The target is a DUF86 domain-containing protein from Campylobacterota: MDKANISELIHFILQSIHLIKERFAPINSSDDFLANNDGLMRLDAISMRLQSIGEALKNIDKKERDFLLQVADKTYWSKIIKTREILTHHYIDIDAETIYDICSEKLDELEDNILKLQSKL

The starting antibody Fv, numbered sequentially along each chain: VH: QVQLQQSGPRLVRPSQTLSLTCAISGDSDKIIFHKDSWIRQSPSRGLEWLGRTYPDIFFLNYYAVSVKSRITVNPDTSRNQFTLQLNSVTPEDTALYYCARRLGYRRRSGDREYWGQGTLVTVSS VL: QSALTQPASVSGSPGQSITISCTGTSSDVGDLRRVSWYQQHPDKAPKVLLYDANRLSSGVSSRFSGSKSGNTASLTISGLQAEDQADYHCSSRGKNGVEVFGGGTKLTVL

Modelled complex:
């Protein structure tokens, strides 16, 4: 049983969500990601953190098969993990509008679900 | 060459559900960062965007306020398709319906955009 | 629709330049985020000409150009040709991720 290791992965995910929110805060549209070097740096940093979150979720699922299912269905988690695979294999073609929409719409729900998982340890 | 082929009924009764399918062909590579949309056109309202989905990228969906309570756009990435469902239709939903796929290139959204042929749907009682 | 205003019609002669305006009239689209321009010939689906206000879509002639200033975007067609006779639509992304189309402009080539 890898409860301590799963706890570390959960903490990493929560920290990564916080860092994404910090990097996203000055971004008011997807165009801001592309407007200058600061925007591009934020786009790249956020994309890397989204990949890391997906990888951490995949590792949790490997260590404890049904743990994620306590909070949300299989489809929810598989789409987040799939996003990591896409970002890993297609990094050069990352679409700023898609990253903007993830950051503006989905981070709070993800954070809430990860906090629920933490409470199940 | 990317082509969008639409299918579905051309006559729907009021209060029923309008269902249309858009099938994409000619994309030899898997298209990863695409956005799939439905748009309709009528003489009285012109072009009207209905909704957009991002297949396999979280649950990202956007719908026009005018139809938000009645619409669902469902991706089916295994068949390279996406569908429109519009519930509780009225004669005001009579229109030429288009599907569209938008692609980005080198981080730019909208660089390429492909539209289906259009399906004229009549809602009649 | 009412949120993006286009002139109903414009006309020009072969070889001239013409400009079509698209003005945002609401707080949701007044910033004209990610403006696109479409050409539509009779009985055909719209075809994207420009995205992001001034970027040519792949395979579109450089005779088409776009600009944006304040609440107004403009499509300019230089070297007008008979084949340019069509309907032209603008669209803009709203602040909440929705899309809005203008009412369309009929271009007549005389």

Every structure and binding effect described here comes from prediction rather than measurement.

## Candidate 1

What is the predicted effect on binding of heavy Lys35 to Tyr with heavy Phe58 to Trp?

Result: Strongly negative. In the starting design, Lys35 forms salt bridges with target Asp95 and Glu97, while Phe58 nestles against target Ile80 and Ile102. The mutant cannot be placed reliably, so lost charge pairing is only a plausible cause. The starting sequence remains the working design.

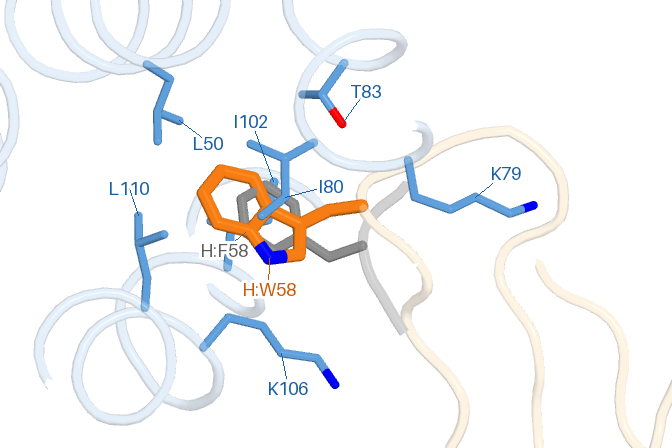
Heavy Phe58 (old side chain, gray) becomes Trp (new, orange) beside target Ile80 and Ile102 (blue). Here and below, any dashes link polar atoms that lie close in one sampled model; the text follows the consensus of the predictions, so the two can differ.

## Candidate 2

Do heavy Tyr54 to Lys and heavy Ser109 to Asn strengthen or weaken the complex?

Result: They are predicted to weaken it. Lys54 replaces tyrosine's hydrogen bond to target Asp101 with a salt bridge, but gives up ring packing on target Thr98. Target Asp95 loses both its contact with heavy 109 and its bridge to heavy Lys35. Those losses may outweigh the gain.

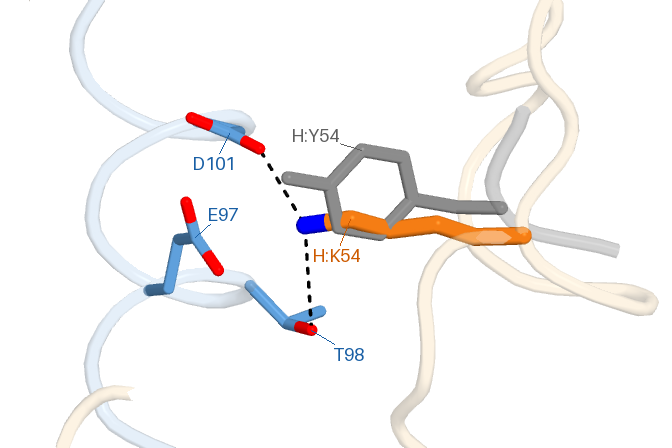
Heavy Tyr54 becomes Lys near target Thr98 and Asp101.

## Candidate 3

What should we expect from heavy Phe58 to Trp, heavy Tyr105 to Gly and light Arg33 to Asn?

Result: Probably improved binding, and all three enter the working design. The larger Trp58 retains target Ile80 and Ile102, reaches target Leu50 and Leu110, and adds a backbone hydrogen bond to target Lys106. The other two positions make little contact before or after, so fuller hydrophobic packing is the likeliest explanation, though untested alone.

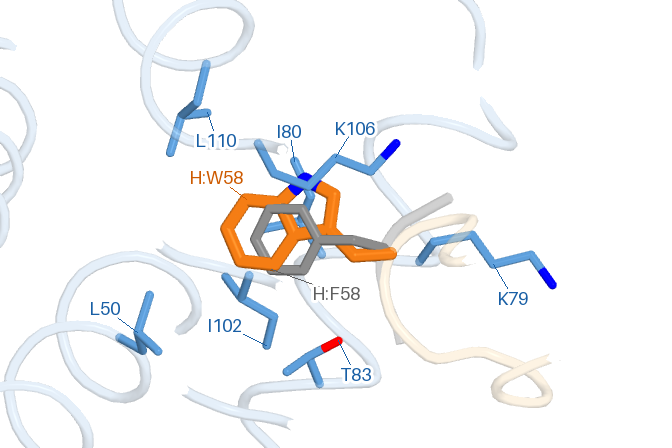
Heavy Phe58 becomes Trp among target Leu50, Ile80, Ile102 and Leu110.

## Candidate 4

Is predicted binding worse or better with heavy Phe33 to Ala and heavy Ile57 to Gly?

Result: Worse. Phe33 covers target Ile86, Ile94 and Thr98, whereas alanine meets only target Asp95. Gly57 gives up packing against target Ile102, and the antibody shifts. Removing two hydrophobic side chains together may leave this surface poorly covered.

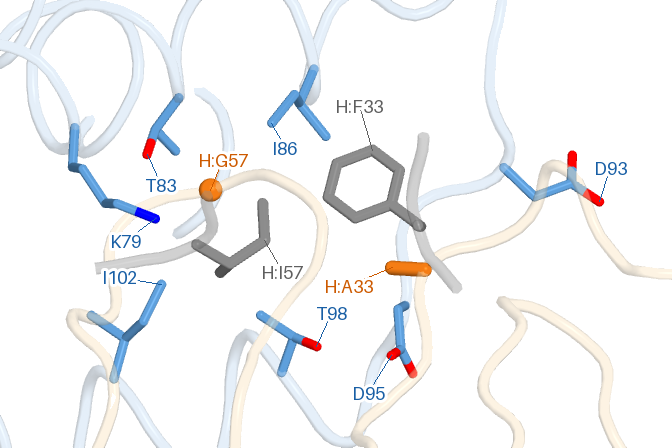
Heavy Phe33 becomes Ala and heavy Ile57 becomes Gly near target Ile86, Thr98 and Ile102.

## Candidate 5

Heavy Arg108 to Gly, light Gly30 to Val and light Asp31 to Ser would impair recognition. True?

Result: True, recognition is predicted to suffer. Arg108 rests against target Leu34, which glycine only brushes, and neither new light residue gains a firm contact. Arginine's long aliphatic stem may supply useful packing here.

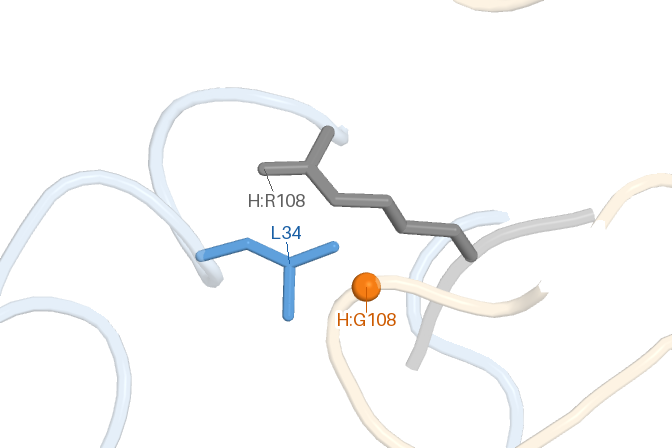
Heavy Arg108 becomes Gly near target Leu34, with the old binder overlaid on the new pose.

## Candidate 6

What effect do heavy Phe33 to Tyr and light Arg93 to Asn have on modelled binding?

Result: Strongly negative. Tyr33 still lies against target Ile86 and Ile94. Arg93, however, bridges target Glu97 and Asp101, while asparagine offers only a hydrogen bond to Glu97. Losing a positive charge beside this acidic patch is the likelier cause.

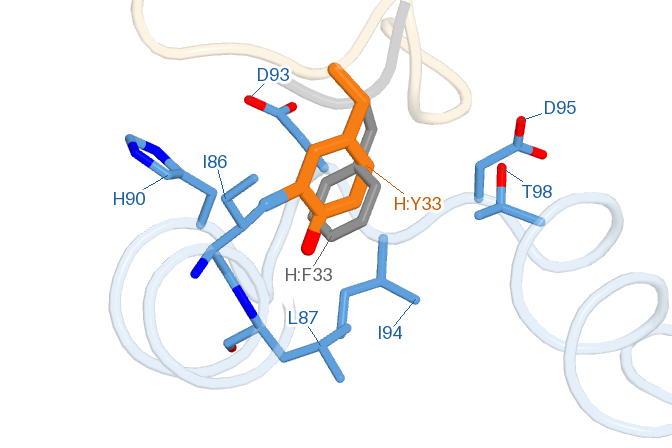
Heavy Phe33 becomes Tyr beside target Ile86, Ile94 and Asp95.

## Candidate 7

Is the complex strengthened or weakened by heavy Lys30 to Tyr and light Arg93 to His?

Result: Weakened, the prediction says. His93 stays against target Glu97 but, shorter and mostly uncharged, forms neither of arginine's salt bridges. Tyr30 merely grazes target Asp93, where lysine had no steady partner. Again, the charge at light 93 appears valuable.

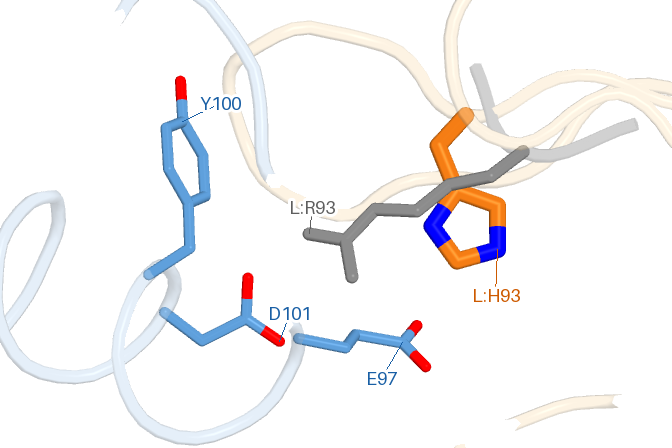
Light Arg93 becomes His near target Glu97 and Asp101.

## Candidate 8

What binding outcome is expected from heavy Arg107 to Leu with light Arg34 to Lys?

Result: Probably diminished binding. Arg107 pairs with target Asp44, packs against target Leu43 and Tyr91, and makes backbone hydrogen bonds. Leucine only skims target Ile92. Light 34 keeps its charge but switches from target Glu97 to target Asp31, so either mutation could contribute.

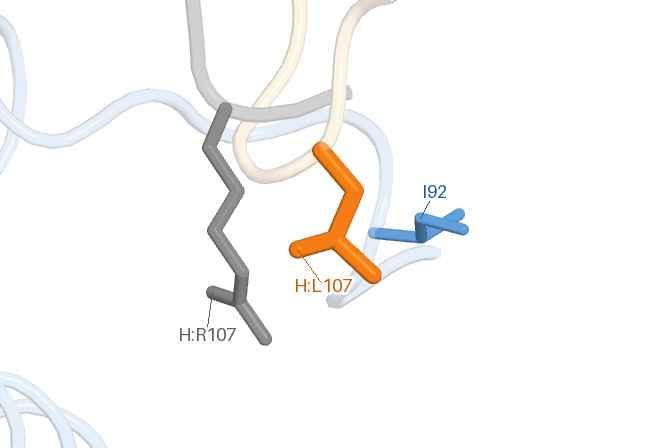
Heavy Arg107 becomes Leu near target Ile92, with the old binder overlaid on the new pose.

## Candidate 9

Is binding worse or better with heavy Lys35 to Asn and heavy Ile57 to Tyr?

Result: Far worse, as computed. Asn35 loses the salt bridges to target Asp95 and Glu97, while Tyr57 trades target Ile102 for target Thr83, Ile86 and Thr98. Candidate 1 also removes Lys35 and falls steeply, which points toward the missing charge.

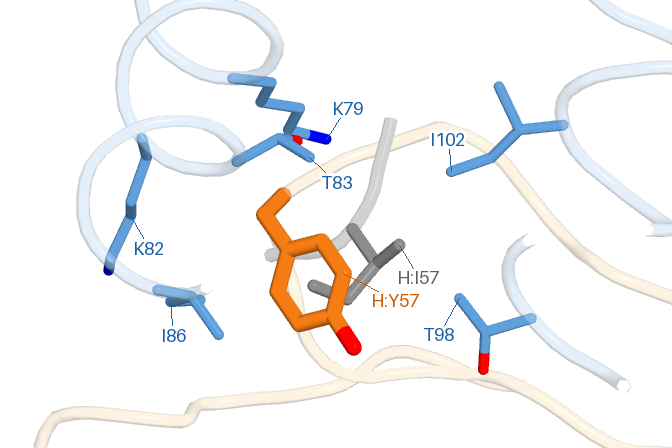
Heavy Ile57 becomes Tyr near target Thr83, Ile86 and Thr98.

## Candidate 10

Heavy Phe59 to Gly with light Glu99 to Trp would impair recognition. True?

Result: Not true; predicted recognition improves, and both join the working design. Gly59 surrenders the ring's packing on target Thr75 and Lys79. Trp99 settles against target Glu97, where glutamate had no steady contact, and heavy Arg52 gains a salt bridge to that same residue. Removing a negative charge near the acidic patch may help.

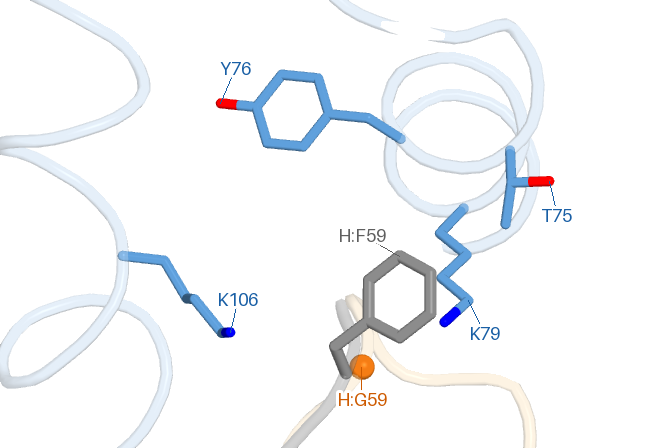
Heavy Phe59 becomes Gly near target Thr75, Lys79 and Lys106.

## Candidate 11

What is the predicted effect on binding of heavy Ile31 to Lys with heavy Ile57 to Gly?

Result: Positive. Both enter the working design. Lys31 reaches target His89, whereas isoleucine had no stable partner. Gly57 abandons target Ile86, Thr98 and Ile102, but heavy Asp56 regains a salt bridge to target Lys82. Gly57 also appears in the poorer candidate 4, suggesting that the accompanying residues matter.

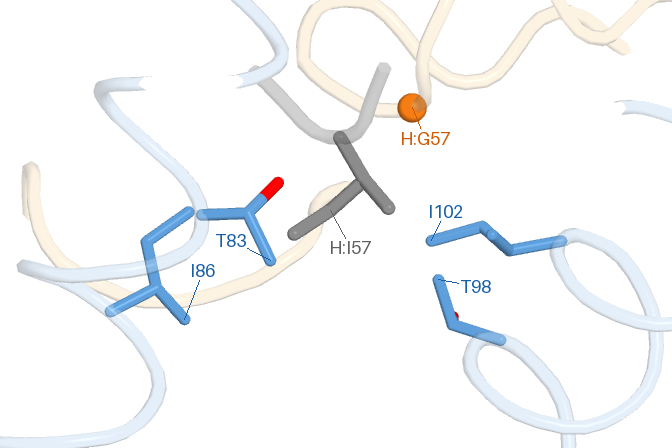
Heavy Ile57 becomes Gly near target Ile86, Thr98 and Ile102.

## Candidate 12

Do heavy Ile32 to Arg, heavy Phe33 to Ala and light Arg34 to Ser strengthen or weaken the complex?

Result: They greatly weaken the modelled complex. Ala33 meets target Ile94 but loses the ring's contacts with target Thr83, Ile86 and Thr98. Ser34 substitutes hydrogen bonds for a salt bridge to target Glu97. New packing between Arg32 and target Ile92 apparently cannot compensate.

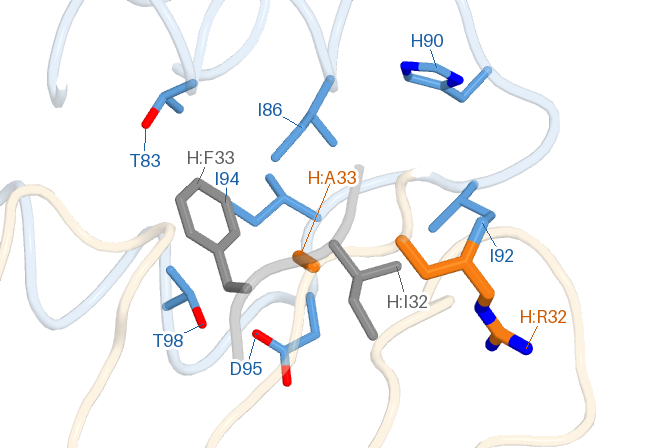
Heavy Ile32 becomes Arg and heavy Phe33 becomes Ala near target Ile86, Ile92 and Ile94.

## Candidate 13

What is the expected outcome of heavy Arg52 to His with heavy Arg107 to Ser?

Result: Probably reduced binding. His52 loses the salt bridge to target Glu97, and Ser107 loses the one to target Asp44. Heavy Lys35 also parts from target Asp95. Shorter, largely neutral side chains seem poorly suited to these carboxylates.

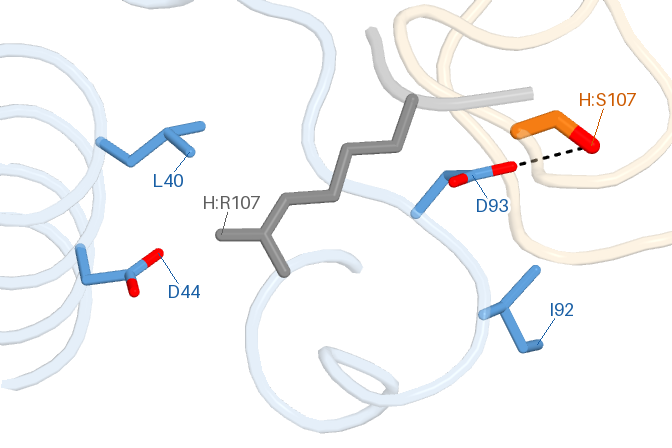
Heavy Arg107 becomes Ser near target Asp44 and Asp93.

## Candidate 14

Is binding worse or better with heavy Gly104 to Tyr and heavy Arg107 to Glu?

Result: Predicted to be worse. Tyr104 adds packing along target Asp93, Ile94 and Asp95, where glycine made little contact. But Glu107 loses the bridge to target Asp44, and heavy Arg52 loses its bridge to target Glu97. These losses, perhaps with repulsion between acids, seem to outweigh the packing.

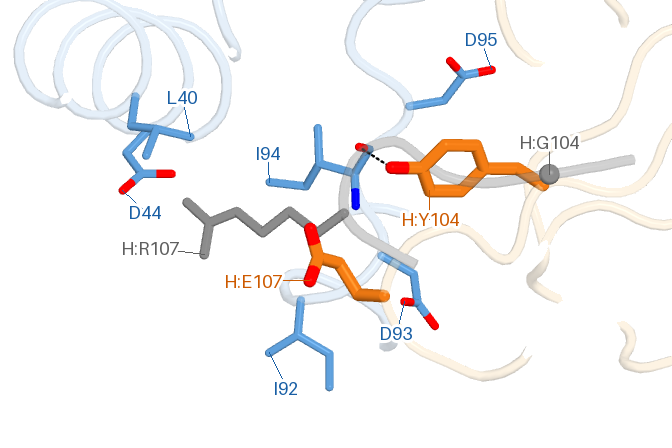
Heavy Gly104 becomes Tyr and heavy Arg107 becomes Glu near target Asp44, Asp93 and Asp95.

## Candidate 15

Heavy Lys35 to Thr, heavy Tyr54 to His and light Asn33 to His would impair recognition. True?

Result: True, according to the prediction. Thr35 loses the bridges to target Asp95 and Glu97. His54 keeps target Thr98 but drops the hydrogen bond to target Asp101. A new hydrogen bond from light His33 to target Asp31 appears insufficient to make up the difference.

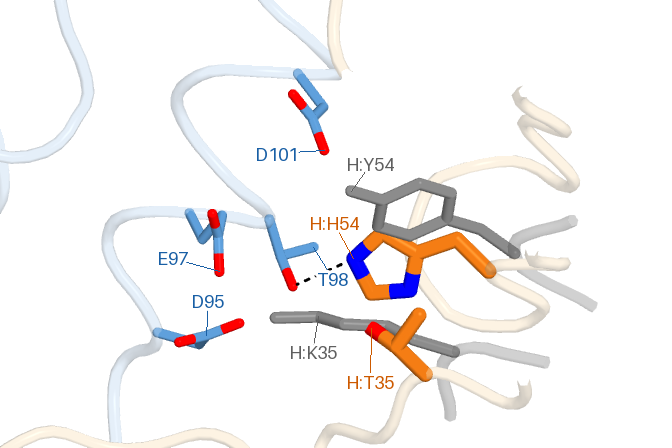
Heavy Lys35 becomes Thr and heavy Tyr54 becomes His near target Asp95, Glu97, Thr98 and Asp101.

## What this target wants

Candidate 11 is the best design overall, with predicted binding far better than the start. It combines the mutations of candidates 3, 10 and 11: VH: QVQLQQSGPRLVRPSQTLSLTCAISGDSDKKIFHKDSWIRQSPSRGLEWLGRTYPDGWGLNYYAVSVKSRITVNPDTSRNQFTLQLNSVTPEDTALYYCARRLGGRRRSGDREYWGQGTLVTVSS VL: QSALTQPASVSGSPGQSITISCTGTSSDVGDLNRVSWYQQHPDKAPKVLLYDANRLSSGVSSRFSGSKSGNTASLTISGLQAEDQADYHCSSRGKNGVWVFGGGTKLTVL

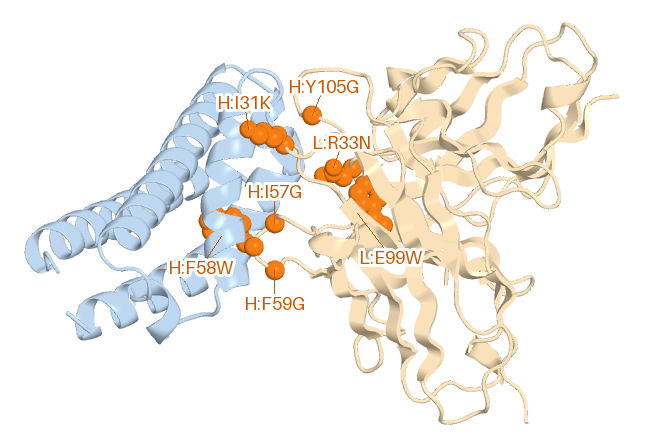
The final complex shows the target in pale blue, the binder in pale orange and the mutated side chains as orange spheres.

The predictions favor long, positive side chains facing the target's acids: heavy Lys35 at Asp95 and Glu97, heavy Arg52 and light Arg34 at Glu97, light Arg93 at Glu97 and Asp101, and heavy Arg107 at Asp44. Conversely, heavy Asp56 suits target Lys79 and Lys82.

They also favor aromatic and hydrophobic packing on the target's helices. Heavy Trp58 reaches target Leu50, Ile80, Ile102 and Leu110, and heavy Phe33 covers target Ile86. Heavy Leu60 lies against target Ile102, while heavy Tyr54 and Tyr62 hydrogen-bond to target Asp101. Heavy 57 and 59 can be glycine in a suitable context.

Because every candidate combines mutations, individual roles remain inferences. Still, the predictions argue against neutralizing or reversing those positive charges, or stripping the ring from heavy 33, even in exchange for new contacts elsewhere.